The target is PTS lactose/cellobiose transporter subunit IIA from Anaerococcus.

Target sequence: MNNLEEICMQLITFAGSAKSSYIEAMTQARYGELDRARDLISKGKDAYSKCHEIHQQMFTENFNLDESMKTILLVHAEDQMMASETICILAEEIIKSYERIINLENKGES

Starting nanobody (VHH), numbered sequentially along the chain: QVQLQESGGGLVQAGGSLRLSCAASGSLAGVIQVGWYRQAPGKQREFVAISIYGVGYYAGSVKGRFTISRDNAKNTVYLQMNSLEPEDTAVYYCNVEKNFRQYWGQGTQVTVSA

Computed backbone of the complex, before any changes:
Amino acid sequence: MNNLEEICMQLITFAGSAKSSYIEAMTQARYGELDRARDLISKGKDAYSKCHEIHQQMFTENFNLDESMKTILLVHAEDQMMASETICILAEEIIKSYERIINLENKGES
Amino acid sequence: QVQLQESGGGLVQAGGSLRLSCAASGSLAGVIQVGWYRQAPGKQREFVAISIYGVGYYAGSVKGRFTISRDNAKNTVYLQMNSLEPEDTAVYYCNVEKNFRQYWGQGTQVTVSA
């Protein structure tokens, strides 16, 4: 049984890895590297799937949330998970947008 | 865009102390989360310490012995390591998140001899 601090730190760690991959995916897509961008999305989703597994432990165990420092850590962990989900959705839309832009450029339309 | 460089590692006897420094090339202004991780040979990189809104959180194995701090004027993150044990032997990595991107240093070796 992990304590709340350990669970939150694991969530922050994996959500952070996922967010970083999604941000880099958008950068690679901007430079035309669509296959690498999609690989980075997949990498981020793998990291985020570990967040889902760990997050479920919070709902099956009783934790004491009386301390304000544990509350700050918990709120930060939840914020990072939500940010990671949001960034993934936006990154996938950005990659689709760059794919359309690249296709238009390759058609040579003027 | 942030480049990180750790320093202050080395060989120390058990019970000794080291202070790790992590110099950032870019501004750390507005950065909420800075941290230290470590990786021993053949093991996964593991959490050591993180500062969130200026409040330090620590892995159970180092709590009470290690202290994370930072000096925004110098763009530097620190890890003060006291009462070092052989099990603390690892490569220590500085980590900063800015604009949702994770930045990592190249690592500094810490070796604690019995």

All structures and changes in binding described here are computed predictions, not measurements.

## Step 1: positions 53, 57 and 100

Introducing p.Tyr53His, p.Tyr57Gly and p.Phe100Glu into the starting nanobody, the first reference, gives a decline in predicted binding. In the reference, CDR2 residue Tyr53 only grazes target Ile72, while Tyr57 packs against target Met69 and Leu73 and hydrogen-bonds to the Met69 backbone. Phe100, in CDR3, lies against target Lys19, Ile23 and Ile87. The variant cannot be placed with confidence, so its contacts are unknown. Removing one ring and replacing another with a charge plausibly costs hydrophobic packing. The reference is unchanged.

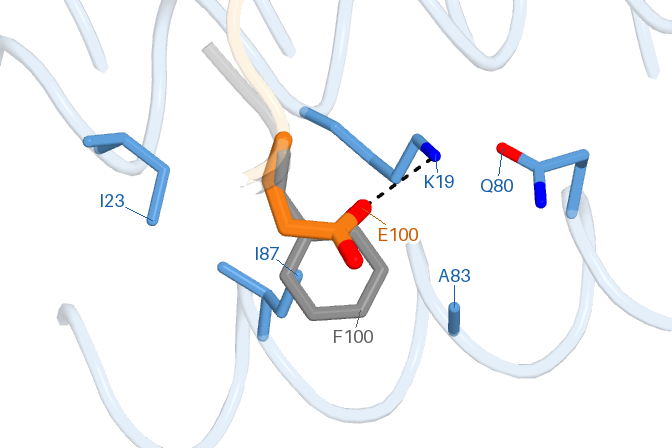
The p.Phe100Glu site near target Lys19, Ile23 and Ile87, with the old side chain in gray, the new one in orange and target residues in blue. Throughout, dashed lines are the polar contacts of just the one model drawn; the text goes by what most predictions agree on, which may be fewer bonds.

## Step 2: positions 52, 57 and 59

When p.Ile52Val, p.Tyr57Asn and p.Ala59Pro are introduced into CDR2 of the reference, predicted binding improves greatly. Val52 keeps the packing that isoleucine made on target His76. Asn57 gives up tyrosine's contacts with target Met69, retains Leu73 and adds Met9. Pro59 rests on target Glu6, whereas alanine had no stable contact. In the binder framework, Tyr37 gains packing on target Thr13, and Phe47 on target Gln10.

Smaller side chains and a rigid proline may let this face settle closer to the target helix, although no substitution can be credited alone. All three are carried forward in the new reference.

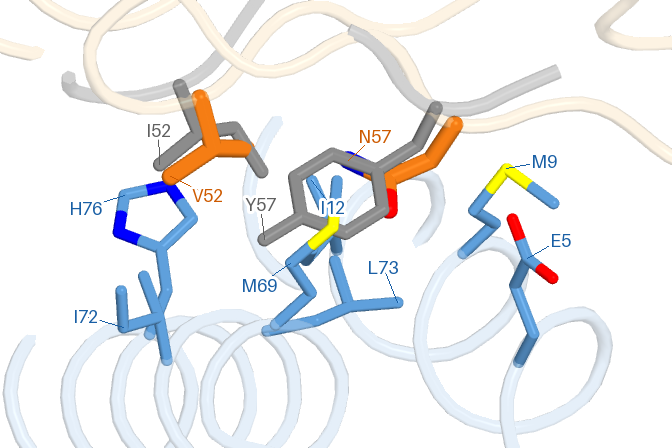
The p.Tyr57Asn and p.Ile52Val sites with target Met9, Met69, Leu73 and His76.

## Step 3: positions 55, 97 and 100

With p.Val55Leu, p.Glu97His and p.Phe100Trp, predicted affinity is greatly diminished versus the reference. Val55 in CDR2 normally packs on target Met69, and Glu97 in CDR3 forms a salt bridge with target Lys19, which Phe100 also touches. No reliable complex emerges. Histidine lacks the charge for that bridge, and leucine and tryptophan may crowd their sites. None is kept.

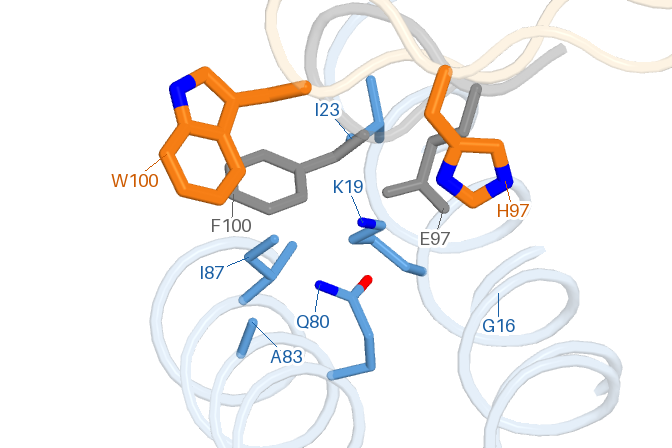
The p.Phe100Trp and p.Glu97His sites with target Lys19, Ile23, Gln80 and Ile87.

## Step 4: positions 57, 97 and 101

Introducing p.Asn57Ile, p.Glu97Gly and p.Arg101Lys produces a large decline in predicted binding. In the reference, CDR3 residue Arg101 packs on target Ile23, forms a salt bridge with Glu24 and hydrogen-bonds to Thr27. Lysine preserves the charge but not arginine's broad hydrogen-bonding group. Glycine removes the acid facing target Lys19, and isoleucine puts a branched side chain beside target Met9 and Leu73. Any of these could contribute, but the variant's position is too uncertain to tell. The reference stands.

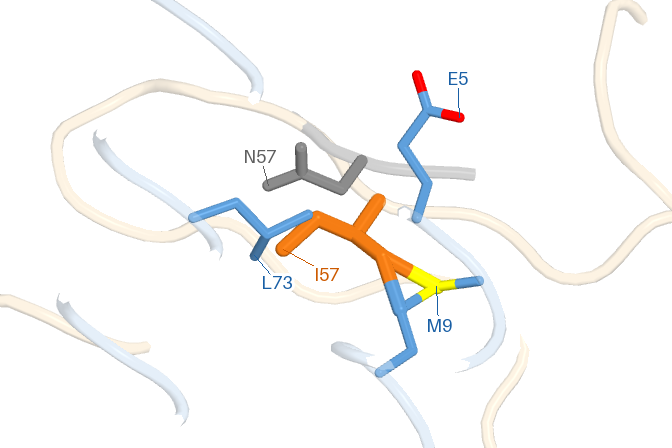
The p.Asn57Ile site with target Glu5, Met9 and Leu73.

## Step 5: positions 57 and 58

When p.Asn57Val and p.Tyr58His enter the reference, predicted binding falls sharply. Asn57 sits against target Met9 and Leu73, and the backbone of neighboring Tyr58 hydrogen-bonds to target Glu5. The model yields no dependable arrangement for the variant. Valine might seem suited to such greasy neighbors, but its branching close to the backbone may disturb this stretch of CDR2, as may the smaller ring at 58. Both substitutions are dropped.

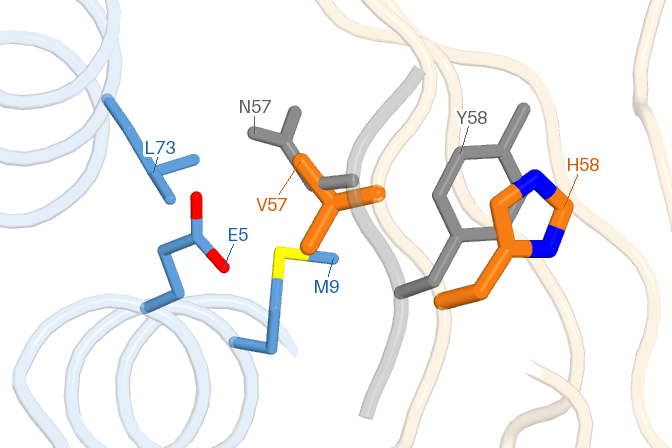
The p.Asn57Val and p.Tyr58His sites with target Glu5, Met9 and Leu73.

## Step 6: positions 58 and 59

With p.Tyr58Phe and p.Pro59Gly, predicted affinity is diminished relative to the reference. Phe58 loses the backbone hydrogen bond to target Glu5 and only brushes Glu5 and Met9. Gly59 loses proline's packing on target Glu6, leaving a faint contact with Met9, although binder Phe47 now reaches Glu6. Because the lost bond involves the backbone, a shift of the segment, perhaps allowed by flexible glycine, is a likelier cause than a direct role for the tyrosine hydroxyl. The reference is retained.

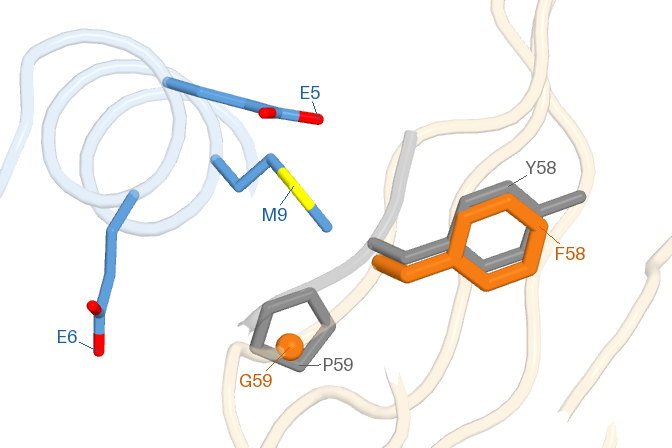
The p.Tyr58Phe and p.Pro59Gly sites with target Glu5, Glu6 and Met9.

## Step 7: positions 50 and 100

Introducing p.Ile50Val and p.Phe100Gln brings a steep decline in predicted binding. Ile50 in CDR2 packs on target Met9, and valine offers less reach. Glutamine replaces the flat ring lying on target Lys19, Ile23 and Ile87 with a flexible polar chain. Packing may therefore suffer at both sites, though no trustworthy structure is available to confirm it. Neither substitution is kept.

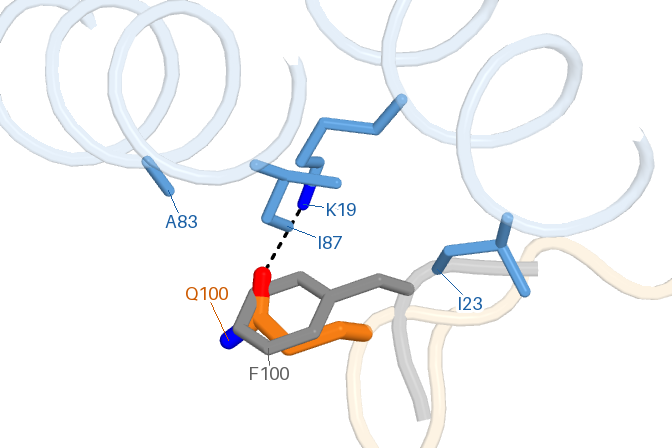
The p.Phe100Gln site with target Lys19, Ile23, Ala83 and Ile87.

## Step 8: positions 50, 97 and 101

When p.Ile50Val, p.Glu97Pro and p.Arg101Leu are made in the reference, predicted binding declines greatly. The binding geometry is unresolved. Besides shortening the side chain on target Met9, the substitutions remove the charges that pair with target Lys19 and Glu24. Leucine could still pack on target Ile23 but cannot hydrogen-bond to Thr27, and proline may distort CDR3. The variant is set aside.

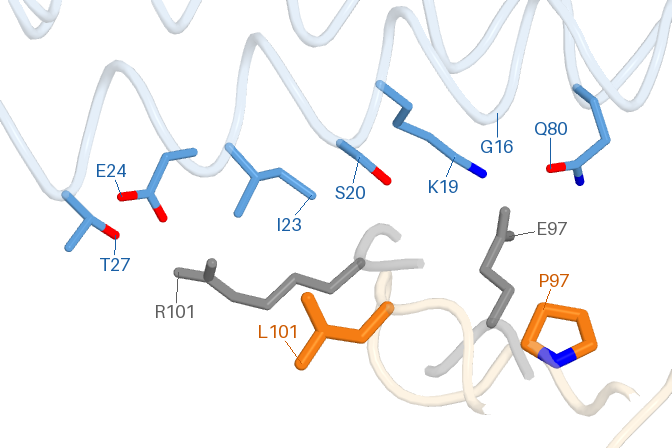
The p.Arg101Leu and p.Glu97Pro sites with target Lys19, Ile23, Glu24 and Thr27.

## Step 9: positions 55 and 57

With p.Val55Phe and p.Asn57Phe, predicted affinity drops far below that of the reference. Two compact CDR2 residues, Val55 on target Met69 and Asn57 on target Met9 and Leu73, become aromatic rings. Crowding is a reasonable inference, since a hydrophobic surface can only use added bulk if there is room for it. The variant has no well-defined placement, and the reference remains.

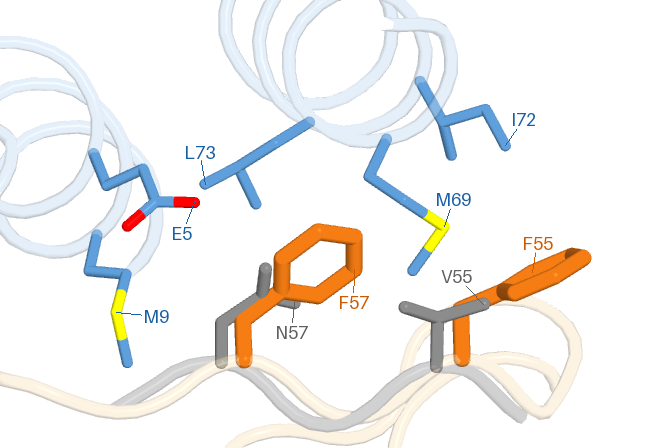
The p.Asn57Phe and p.Val55Phe sites with target Met9, Met69 and Leu73.

## Step 10: positions 100 and 102

Introducing p.Phe100His and p.Gln102Trp into CDR3 gives an improvement in predicted binding. His100 preserves phenylalanine's packing on target Lys19, Ile23 and Ile87 and adds a hydrogen bond to Lys19. Trp102 keeps glutamine's packing on target Gly16 and Ser20 and the backbone hydrogen bond to Ser20, while extending to Thr13 and Ser17.

Histidine appears to suit a site that mixes hydrophobic surface with a polar partner. The small target residues around Gly16 probably leave room for a broad indole ring to lie along the helix. The two contributions are not separated, and both substitutions join the reference.

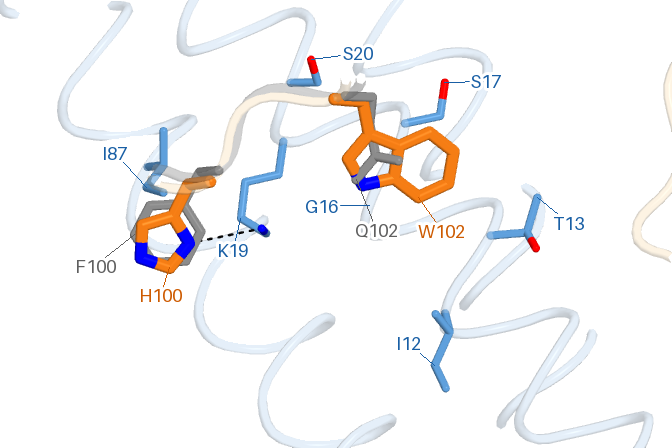
The p.Phe100His and p.Gln102Trp sites with target Thr13, Gly16, Ser17, Lys19, Ser20 and Ile87.

## Step 11: positions 57 and 100

When p.Asn57Tyr and p.His100Phe restore two starting residues, predicted binding declines sharply. Tyr57 regains its packing and hydrogen bond with target Met69 and touches Met9 and Leu73. However, it lacks the contact with target Glu5 that Asn57 makes in the current reference, and binder Tyr58 loses its backbone hydrogen bond to Glu5. Phe100 packs as histidine does but cannot hydrogen-bond to target Lys19. The restored Met69 contacts apparently do not make up for these losses. Asn57 and His100 stay.

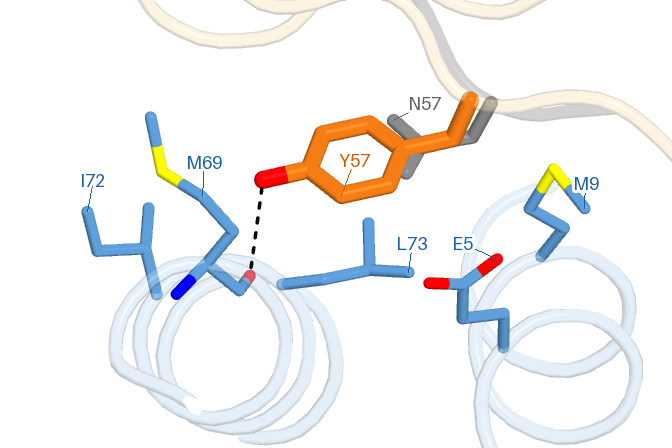
The p.Asn57Tyr site with target Glu5, Met9, Met69 and Leu73.

## Step 12: positions 59 and 101

With p.Pro59Gly and p.Arg101Pro, predicted affinity is greatly reduced from the reference. Gly59 only skims target Glu6 and Met9, where proline packed on Glu6. Pro101 still touches target Ile23 but loses the salt bridge to Glu24 and the hydrogen bond to Thr27.

Neighboring binder residues also change. His100 leaves target Ile23, and Trp102 loses target Ser17 and its backbone bond to Ser20, suggesting that proline reshapes CDR3. New contacts, from Gln33 to target His76, the His100 backbone to target Lys19 and Trp102 to target Ile12, seem insufficient to compensate. The reference is unchanged.

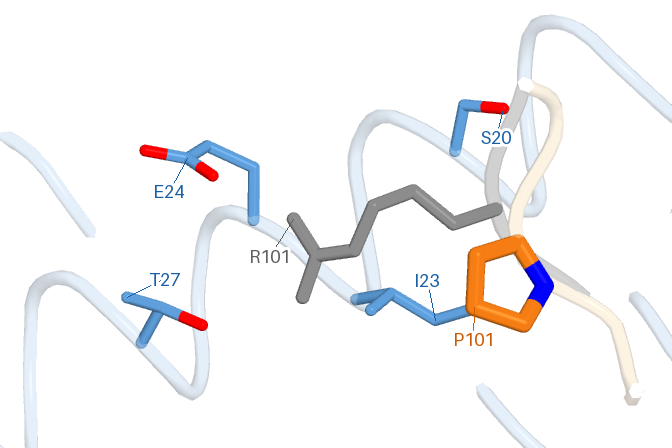
The p.Arg101Pro site with target Ser20, Ile23, Glu24 and Thr27.

## Step 13: positions 52, 57 and 59

Introducing p.Val52Ile, p.Asn57Phe and p.Pro59Ala leads to a large decline in predicted binding. This nearly reverses step 2, enlarging the side chain on target His76, returning a ring to the site by target Glu5, Met9 and Leu73, and removing the proline on target Glu6. Although the new contacts cannot be established, the result again fits a preference for a compact, constrained CDR2. None is carried forward.

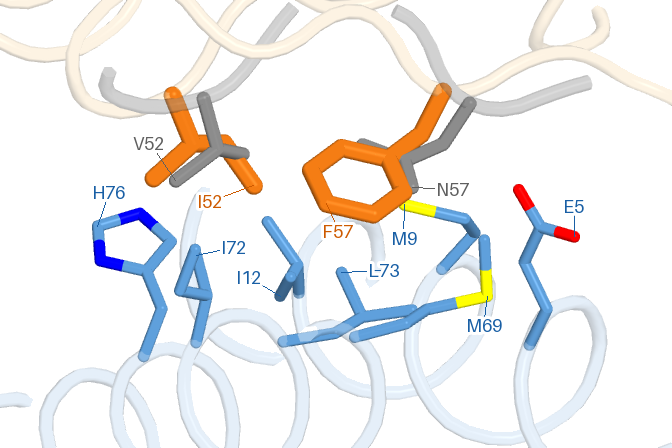
The p.Asn57Phe and p.Val52Ile sites with target Glu5, Met9, Leu73 and His76.

## Step 14: positions 33, 55 and 102

When p.Gln33Met, p.Val55Ile and p.Trp102His are introduced, predicted binding weakens greatly. Gln33 in CDR1 hydrogen-bonds to target His76, a role methionine is poorly equipped to fill. Isoleucine adds bulk at target Met69, and histidine offers less surface than tryptophan to the target helix from Thr13 to Ser20. With no credible model of the complex, these remain possible causes only. The reference stands.

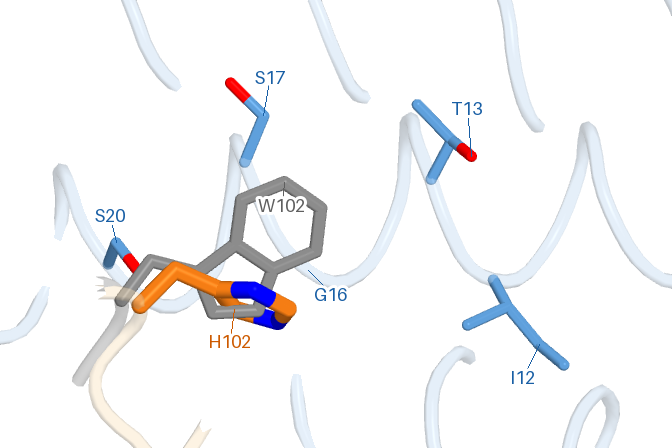
The p.Trp102His site with target Thr13, Gly16, Ser17 and Ser20.

## Step 15: positions 50, 57 and 101

With p.Ile50Tyr, p.Asn57Gly and p.Arg101Gln, predicted affinity is far lower than in the reference. Ile50 and Asn57 both pack on target Met9, so one side chain at that site grows while the other disappears. Glutamine at 101 can form hydrogen bonds but not the salt bridge to target Glu24. The variant's orientation is uncertain, which leaves the effects unseparated, and it is discarded.

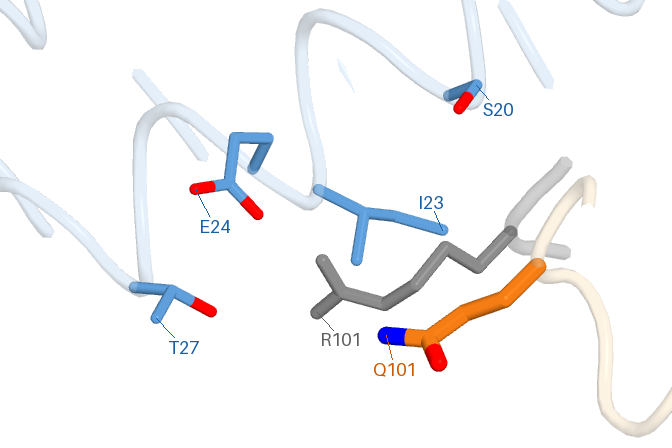
The p.Arg101Gln site with target Ile23, Glu24 and Thr27.

## Step 16: positions 53 and 97

Introducing p.Tyr53Arg and p.Glu97Asp improves predicted binding. Arg53, like tyrosine, makes only marginal contact with target Ile72. Asp97 keeps the salt bridge to target Lys19 but lacks the hydrogen bond to target Gln80 that Glu97 makes in the reference. Elsewhere, binder Ile32 gains packing on target His76 and the His100 backbone bonds to target Lys19, while His100 loses target Ile23 and Trp102 loses target Ser17.

The shorter acid may draw CDR3 toward Lys19, but these mixed contact changes do not clearly explain the gain. Both substitutions enter the reference.

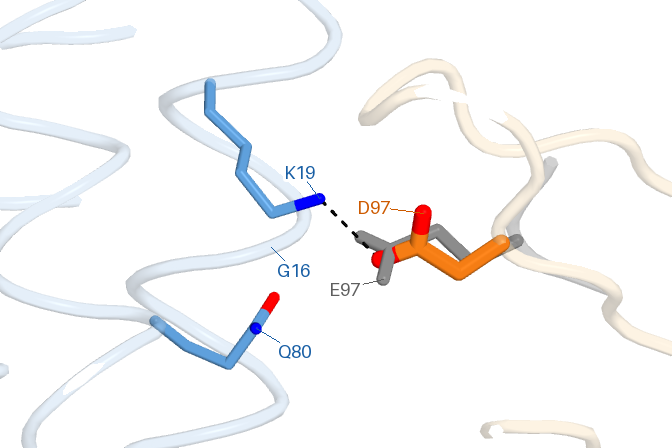
The p.Glu97Asp site with target Gly16, Lys19 and Gln80.

## Step 17: positions 58 and 101

When p.Tyr58Ile and p.Arg101Val are introduced into the reference, predicted binding declines steeply. Ile58 loses the backbone hydrogen bond to target Glu5 and only grazes Glu5 and Met9, and binder Asn57 also slips away from Glu5. Val101 keeps the packing on target Ile23 without arginine's bonds to Glu24 and Thr27. Polar anchors are thus lost at both ends of the interface, which probably accounts for the decline. Neither substitution is kept.

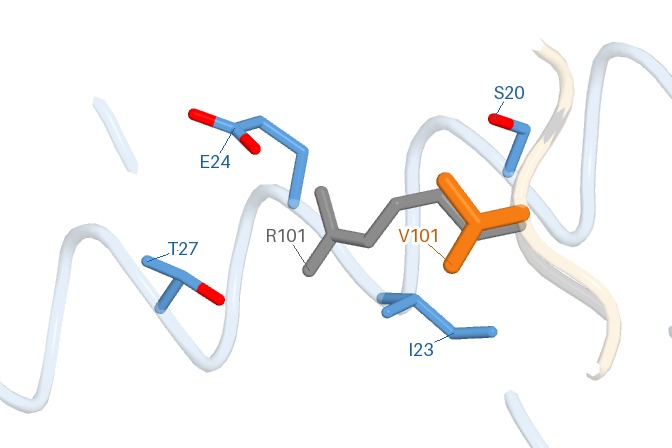
The p.Arg101Val site with target Ser20, Ile23, Glu24 and Thr27.

## Overall design and target preferences

The best design is the reference from step 16, carrying p.Ile52Val, p.Tyr53Arg, p.Tyr57Asn, p.Ala59Pro, p.Glu97Asp, p.Phe100His and p.Gln102Trp. It is predicted to bind far better than the starting nanobody, with a confidently modelled interface.

Final sequence: QVQLQESGGGLVQAGGSLRLSCAASGSLAGVIQVGWYRQAPGKQREFVAISVRGVGNYPGSVKGRFTISRDNAKNTVYLQMNSLEPEDTAVYYCNVDKNHRWYWGQGTQVTVSA

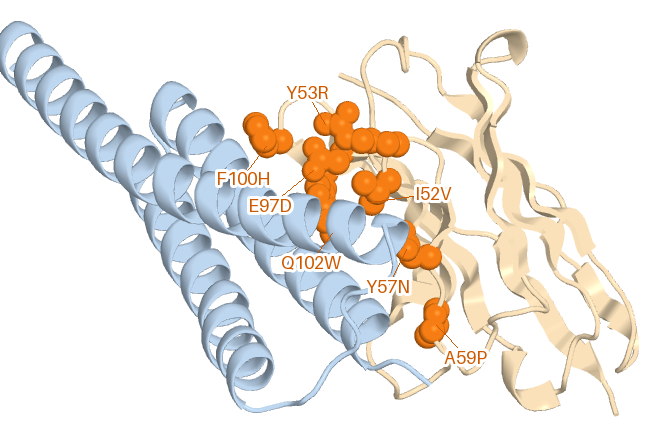
The whole final complex, with the target in pale blue, the binder in pale orange and side chains that differ from the start as orange spheres.

Every step combines substitutions, so preferences at individual positions are inferences. In CDR2, the predictions favor a compact, constrained surface: Ile50 on target Met9, Val52 on target His76, Val55 on target Met69, Asn57 against target Glu5, Met9 and Leu73, and Pro59 on target Glu6 and Met9. Backbone hydrogen bonds from binder Tyr58 and Gly60 hold target Glu5 and Glu6, respectively, and binder Lys63 forms a salt bridge with Glu5. Framework aromatics Tyr37 and Phe47 cover target Thr13 and Met9/Gln10, while Ile32 and Gln33 in CDR1 supply packing and a hydrogen bond at target His76.

In CDR3, the predictions favor an acid at 97 and a hydrogen-bonding ring at 100, both engaging target Lys19. They also favor arginine at 101, spanning target Ile23, Glu24 and Thr27, and tryptophan at 102, lying over target Gly16 and Ser20.

The changes to avoid are those found in variants with weaker predicted binding: removing the acid at 97, replacing Arg101 even with lysine, enlarging Val55, exchanging Asn57 for an aromatic, branched or glycine residue, and changing Ile50, Tyr58 or Pro59.